Designing a nanobody against a ribosomal subunit interface protein

The starting design is a nanobody that lays its CDR3 loop along a strand of the target, a ribosomal subunit interface protein from Gemmatimonadota. Every structure and every effect on binding described here comes from computation, not experiment.

Target sequence: MDIIFYAHHAVMSPRLRRRAEQAVARLADRLALPVKAVVRFEEDGPSRRVEIVLHAPRRKPMIAEGRHRYTGSALTEALARLETQIETSRRKQRARARRGSGA

Starting design: QVQLQESGGGLEQPGGSLRLSCATSGVTGRIAALGWYRQAPGKQRELVATFEDATTKVYADFVEGRFTISRDNAKNTVYLQMNGLRPEDTAVYYCHAGIELRPGRVWRSYWGQGTQVTVSS

Co-folded model of the target and the binder:
């Protein structure tokens, strides 16, 4: 798994970095195909923004963001939204498999 | 091209020991983190032990002194000595490297394929 992170303000604590790395890796691994993950940590006025983008070939990217006064909370929100999108995608795949894909 | 290759997993009895190895290659940036995480089915991936920077070691609270992280820079290998194994330690163990491309601004995470550790009574 290859994940790239961009931070546009003060250095994140090692603990927050570890949390971001492990959580994104866990969620990305739940997808069937290899994806590239891009995570951005940004300042948006008085708040902190976290954006997570999962790219898959020939598919619209899966994008989730969180906003909060604190970066850790913004990350929590982004991760929760990404998990919801992953679960929806997996339900759709299971429904298609139940209807059959063979001859 | 960064590559991580784990080995040393297996089946063990409670109280037993295992030594995990992770060979690294292709590193061209600053290693900001090098260590071990684990993930049991249906659970979150969690830190076990890691080097942060060149010399600082961090252990998860659940390790309780049972595991020791070490490295051999000549072999580009990080190790996890696991003693006093418990059934709760059953998981896939992943080697992880955090490589800084621009300090504090841009970094990459690399993960190995994992090695299974199973502790059964």

Numbering runs sequentially along each chain, not by an antibody scheme. The binder's Arg105, Trp107 and Ser109 pair backbone to backbone with the target's Ala7, Phe5 and Ile3, while its Arg108 forms a salt bridge with target Asp2. On a target helix, Arg18 and Arg17 form salt bridges with the binder's Glu52 and Glu100, respectively, and framework residues meet the target farther along, around Gln22 and Arg26. Each trial makes substitutions in the binder and is compared with the reference, the best design so far.

1. Do Arg105Ser and Ser109Trp together tend to improve or spoil predicted binding? They spoil it badly. In the reference, both CDR3 residues pair with the target strand, and Ser109 also rests against target Glu21. The variant cannot be placed on the target with confidence. Tryptophan may be too bulky for the space serine occupies, but this trial cannot separate the two substitutions.

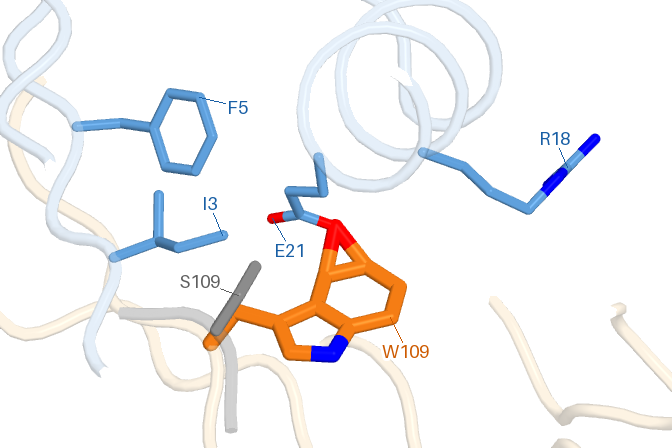
Ser109Trp near target Ile3, Phe5, Arg18 and Glu21, with the old side chain in gray, the new one in orange and target residues in blue. These views use one predicted model apiece and draw its polar contacts as dashes; only those that persist from model to model count as bonds in the text.

2. Does Gly98Ile improve the binder's predicted affinity? Yes, it improves. Glycine at this CDR3 position only grazes target Glu21, whereas isoleucine packs against target Arg17, probably using the arginine's nonpolar stem. The binder's Ser109 adds a hydrogen bond to the backbone of target Ile3, although several contacts disappear, including the salt bridge from binder Glu100 to Arg17. Ile98 is carried forward in the new reference.

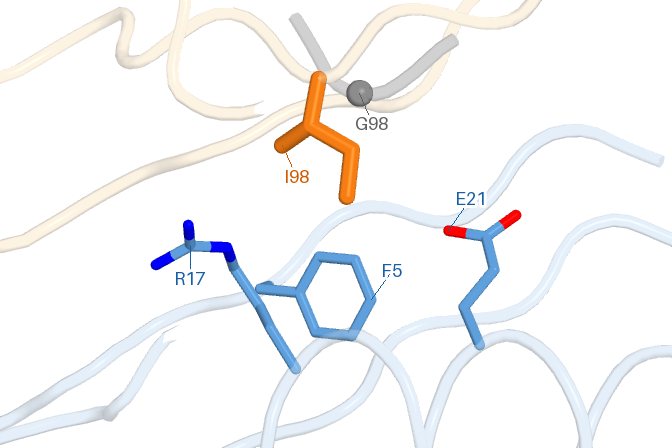
Gly98Ile with target Phe5, Arg17 and Glu21.

3. Is the computed effect of Arg105Ile on affinity enhancing, neutral or detrimental? It is about neutral. Both residues make the same backbone hydrogen bond with target Ala7. That bond needs no particular side chain, which may explain why a long, charged one can give way to a branched, nonpolar one. The reference keeps Arg105.

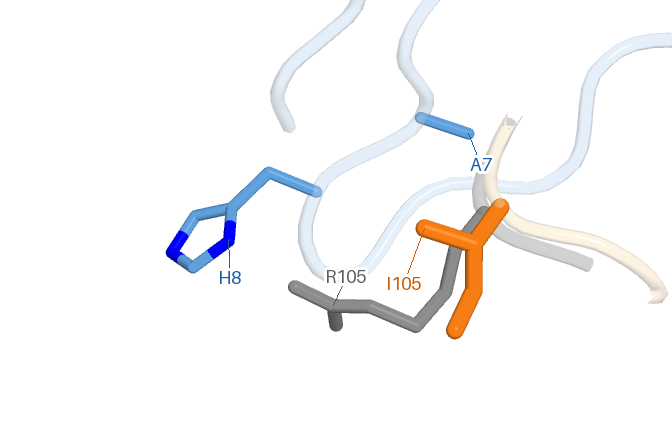
Arg105Ile with target Ala7 and His8.

4. Gain, loss or no change from Asp53Asn with Ser109Gln? A loss in predicted binding. Position 53, in CDR2, has no lasting contact with the target before or after. Gln109 keeps the backbone pairing with target Ile3 but gives up serine's extra hydrogen bond, reaching instead to the backbone of target Met1 and pressing on Ile3 and Glu21. The binder's Trp107 loses touch with target Arg17. Crowding at 109 is plausible, though either substitution could be responsible.

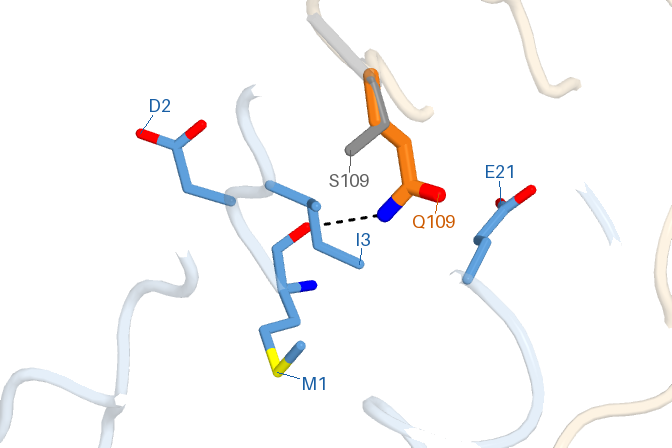
Ser109Gln with target Met1, Asp2, Ile3 and Glu21.

5. Could Arg108Tyr cost the binder some of its grip? Yes, the modelled grip loosens. Tyrosine still lies against target Ile4, but it replaces the salt bridge to target Asp2 with a hydrogen bond and packing. Next door, Ser109 loses its extra bond to the target strand. Even with new contacts between binder Trp111 and target Glu21, a neutral ring seems a poor exchange for a positive charge beside an aspartate.

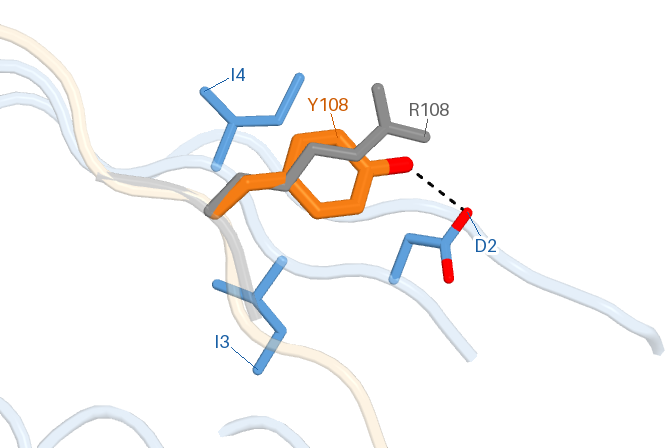
Arg108Tyr with target Asp2, Ile3 and Ile4.

6. Is Asp53Gln expected to improve or spoil binding? It spoils it. Aspartate has no stable contact with the target, while the longer glutamine reaches target Pro14. The contacts do not explain the decline, but they show that touching more of the target need not help.

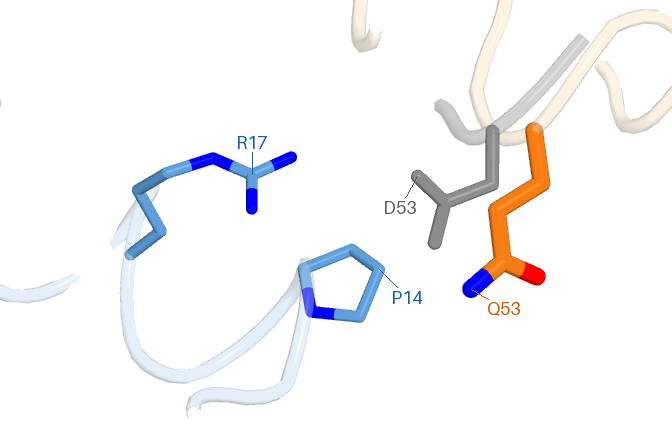
Asp53Gln with target Pro14 and Arg17.

7. Do Asp53Thr and His96Phe raise the computed affinity? No, it drops. Position 53 stays out of steady contact. His96, at the base of CDR3, brushes target Glu21, and phenylalanine loses even that. A ring with no polar atoms may be a poorer neighbor for glutamate, but the effect of Thr53 cannot be separated out.

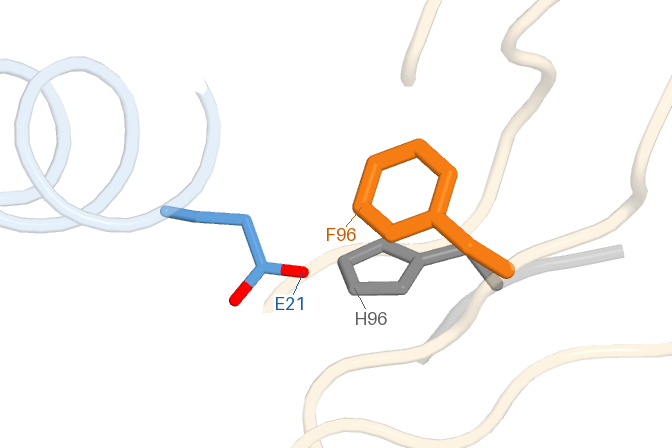
His96Phe with target Glu21.

8. How should Ser109Met be classed: enhancing, neutral or detrimental to predicted affinity? Strongly detrimental. Methionine preserves the backbone pairing with target Ile3 and packs against Ile3 and Glu21, and binder Val106 regains contact with target Ile4. Serine's extra hydrogen bond is gone, however. With no other substitution involved, the likely lesson is that a long side chain fits poorly between the target's strand and helix.

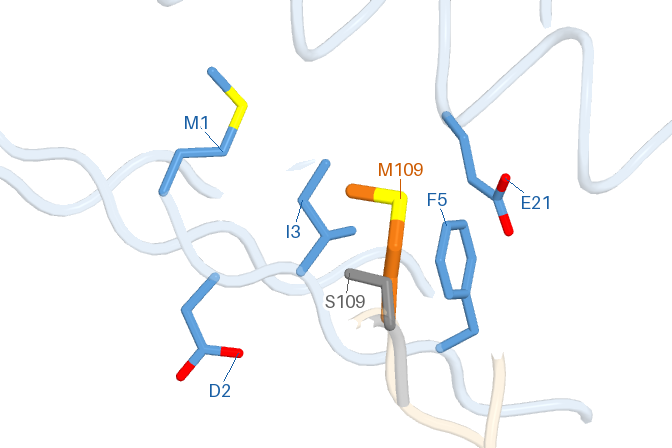
Ser109Met with target Met1, Asp2, Ile3, Phe5 and Glu21.

9. Do Glu52Lys and Val106Tyr bring a gain, a loss or no change? A large predicted loss. In the reference, Glu52 packs on target Pro14 and Arg18 and forms a salt bridge with the latter, while Val106 lies against target Tyr6. The variant has no reliable binding position. Lysine would put a positive charge beside an arginine, an obvious suspect, although the bulkier Tyr106 may contribute.

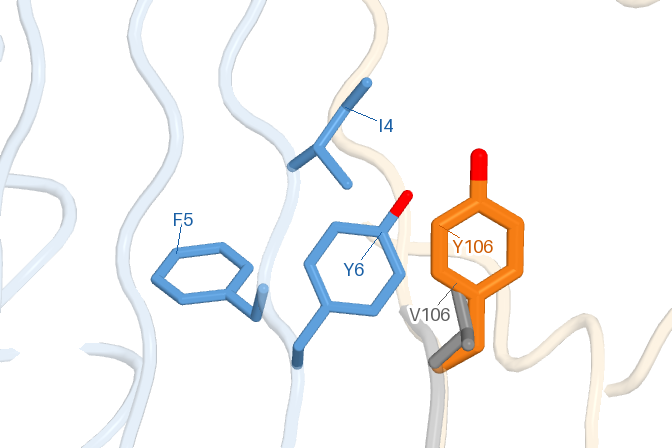
Val106Tyr with target Ile4, Phe5 and Tyr6.

10. Could Glu52Tyr weaken the binder's hold? Yes, the predicted hold weakens greatly. Here position 52 changes alone, and again no convincing arrangement on the target emerges. Tyrosine cannot form glutamate's salt bridge with target Arg18, so the negative charge probably matters, and the ring may also be too large.

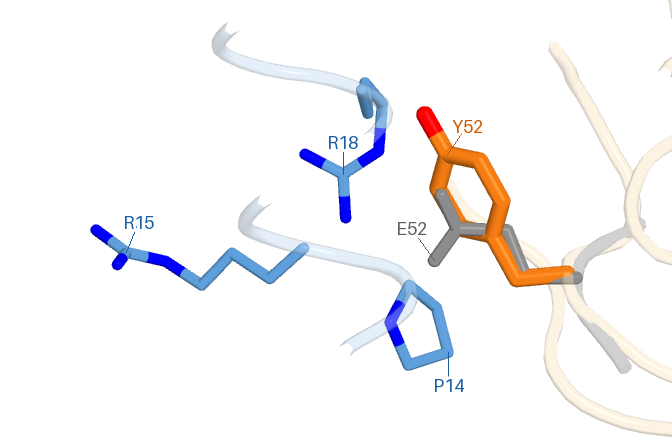
Glu52Tyr, laid onto the earlier design's pose, with target Pro14, Arg15 and Arg18.

11. Does His96Arg tend to help or harm computed binding? It harms it. Histidine has only glancing contact with target Glu21, whereas arginine packs against it and forms a salt bridge. These contacts do not account for the result. One possibility is that accommodating a long, charged side chain costs more than the bridge returns.

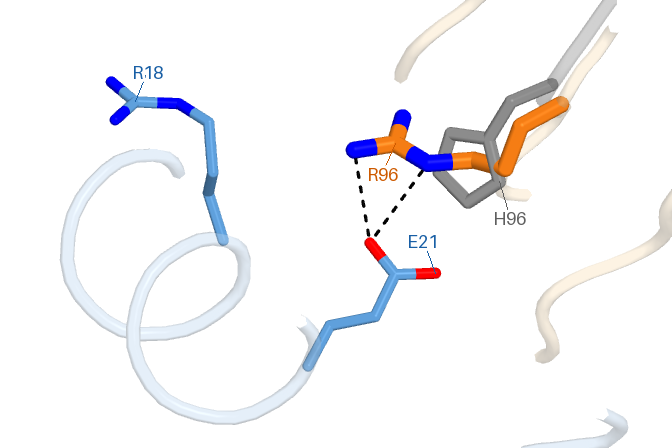
His96Arg with target Arg18 and Glu21.

12. Is affinity predicted to improve with Arg108Asn? No, it drops sharply. Arginine bridges to target Asp2 and packs on target Ile4, but the short, neutral asparagine only skims Ile3 and Ile4. It seems to give up both charge and reach, where tyrosine at least preserved the packing.

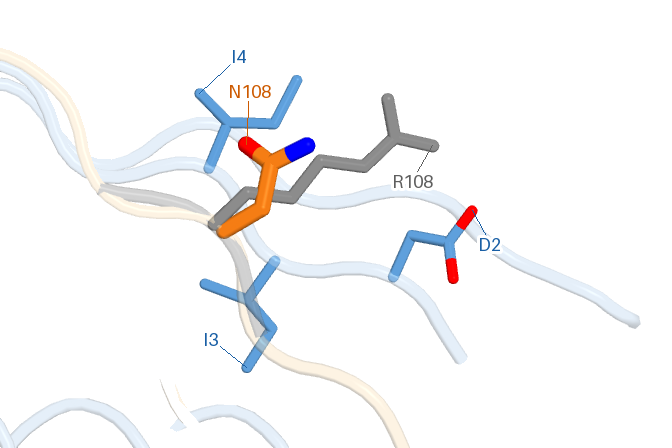
Arg108Asn with target Asp2, Ile3 and Ile4.

13. Would Ser109Glu be enhancing, neutral or detrimental in the model? Severely detrimental. Serine's hydrogen bonds with target Ile3 give way to a complex too uncertain to read contacts from. Glutamate is another longer side chain in an apparently tight space, and it would bring a negative charge close to target Glu21.

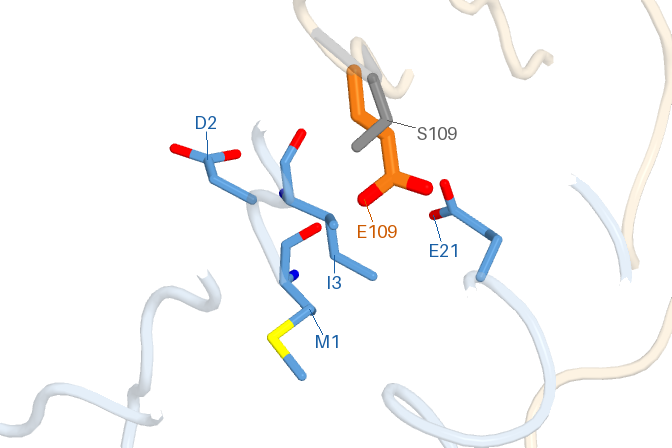
Ser109Glu, laid onto the earlier design's pose, with target Met1, Asp2, Ile3 and Glu21.

14. Gain, loss or no change from Asp53Gln with Ser109Ala? A large gain in predicted binding. Gln53 makes no lasting target contact this time. Ala109 keeps the backbone pairing with target Ile3 and sheds serine's extra hydrogen bond. Binder Glu52 now bridges to target Arg17 as well as Arg18, while Trp107 moves out of contact with Arg17. Since Asp53Gln alone was unfavorable, the small, nonpolar alanine is the likelier source of the gain, though it is not tested by itself. Both substitutions join Ile98 in the new reference.

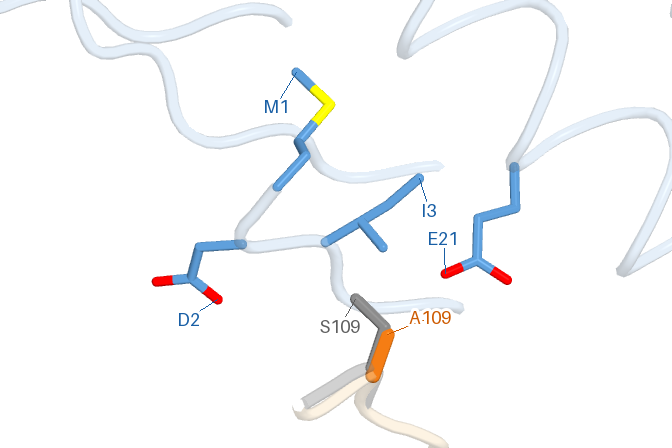
Ser109Ala with target Met1, Asp2, Ile3 and Glu21.

15. Might Glu52Gln and Val106Phe cost the binder some grip? Yes, a great deal of its predicted grip. The variant finds no dependable fit. Glutamine has nearly glutamate's shape but lacks the charge for salt bridges with target Arg17 and Arg18. That agrees with the earlier results at 52, but phenylalanine replacing valine against target Tyr6 could also be to blame.

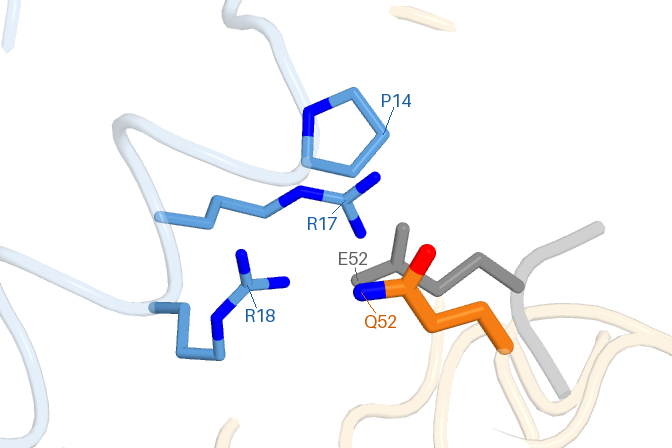
Glu52Gln with target Pro14, Arg17 and Arg18.

16. Does Ile98Ala improve or spoil modelled binding? It spoils it substantially. Alanine still touches target Arg17, but binder His96 loses its packing on target Glu21, and Trp111 its hydrogen bond to the backbone of target Met1. Renewed contacts from binder Arg45 to target Gln22 and from Trp107 to Arg17 do not compensate. Isoleucine now outperforms both glycine and alanine, suggesting that its bulk fills a space and steadies neighboring contacts.

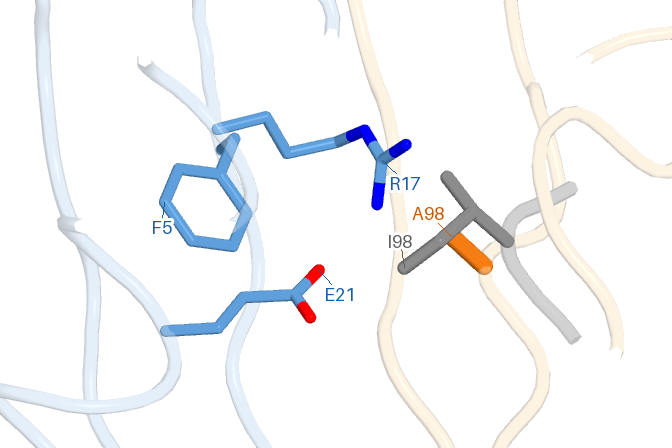
Ile98Ala with target Phe5, Arg17 and Glu21.

17. Does Arg108Asn improve predicted affinity when made in the current reference? No, affinity falls steeply. Without the arginine that bridges to target Asp2 and lies on target Ile4, the binder cannot be confidently positioned. The same substitution thus fares badly in two backgrounds, strengthening the case for a long, positive side chain here.

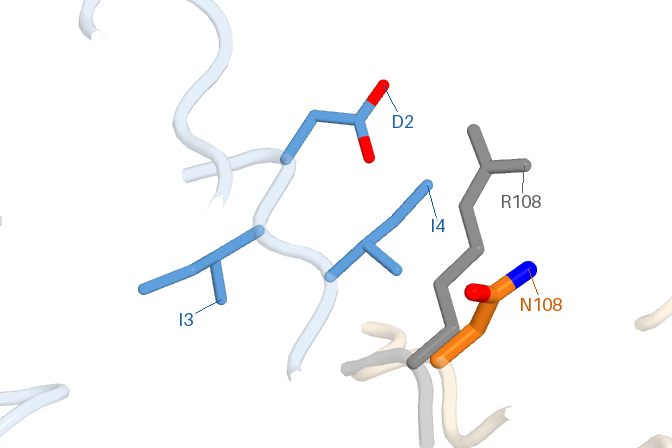
Arg108Asn, laid onto the earlier design's pose, with target Asp2, Ile3 and Ile4.

18. Is Gly104Asp expected to be enhancing, neutral or detrimental? Highly detrimental. Gly104 makes only faint contact with target Ala7, yet the variant has no trustworthy bound arrangement, so contacts explain little. Glycine can adopt backbone angles that other residues resist, and CDR3 may need that freedom just before it pairs with the target strand.

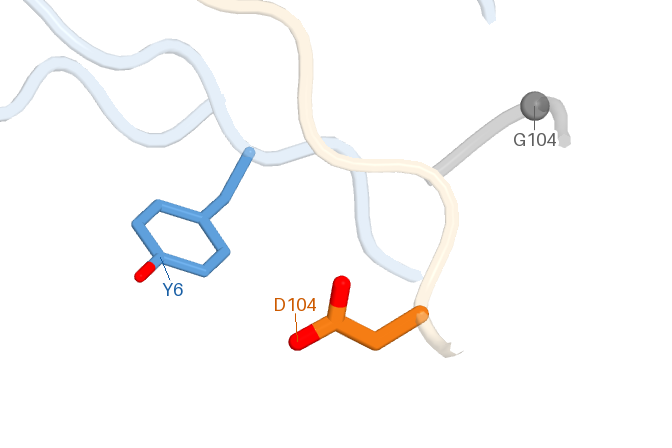
Gly104Asp, laid onto the earlier design's pose, with target Tyr6.

The best design overall is the reference from trial 14, carrying Asp53Gln, Gly98Ile and Ser109Ala. Its interface is modelled with confidence, and it is predicted to bind far better than the starting design.

Final design: QVQLQESGGGLEQPGGSLRLSCATSGVTGRIAALGWYRQAPGKQRELVATFEQATTKVYADFVEGRFTISRDNAKNTVYLQMNGLRPEDTAVYYCHAIIELRPGRVWRAYWGQGTQVTVSS

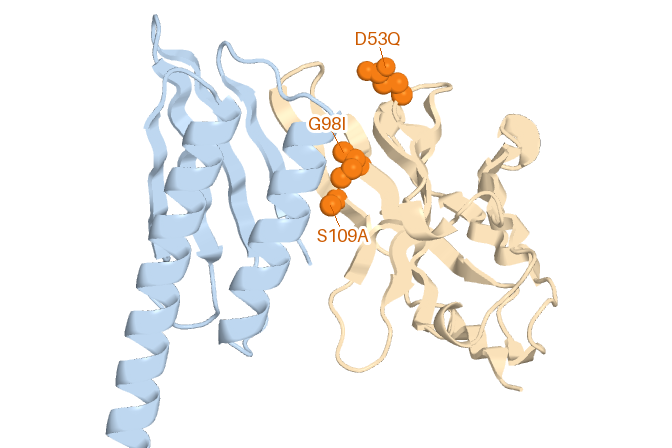
The whole final complex, with the target in pale blue, the binder in pale orange and side chains that differ from the start as orange spheres.

The predictions favor a binder whose CDR3 pairs with the target's Ala7, Phe5 and Ile3 through the backbone at 105, 107 and 109. Position 105 accepts arginine or isoleucine. Val106 lies on target Tyr6 and Trp107 on target Phe5, Ala7 and Met12, though neither is varied alone. Position 108 does best with arginine reaching target Asp2, position 109 with a very small side chain, and position 104 with its glycine. Facing the target helix, the favored binder residues are a negative glutamate at 52 for Arg17 and Arg18, a bulky nonpolar isoleucine at 98 against Arg17, and histidine at 96, which hydrogen-bonds to Glu21 in the final design. Gln53 has no demonstrated benefit of its own.

The predictions argue against removing the charge at 52 or 108, lengthening 109, shrinking 98 or putting aspartate at 104. They also caution against valuing a contact for its own sake, since new ones at 53, 96 and 109 each accompany weaker computed binding.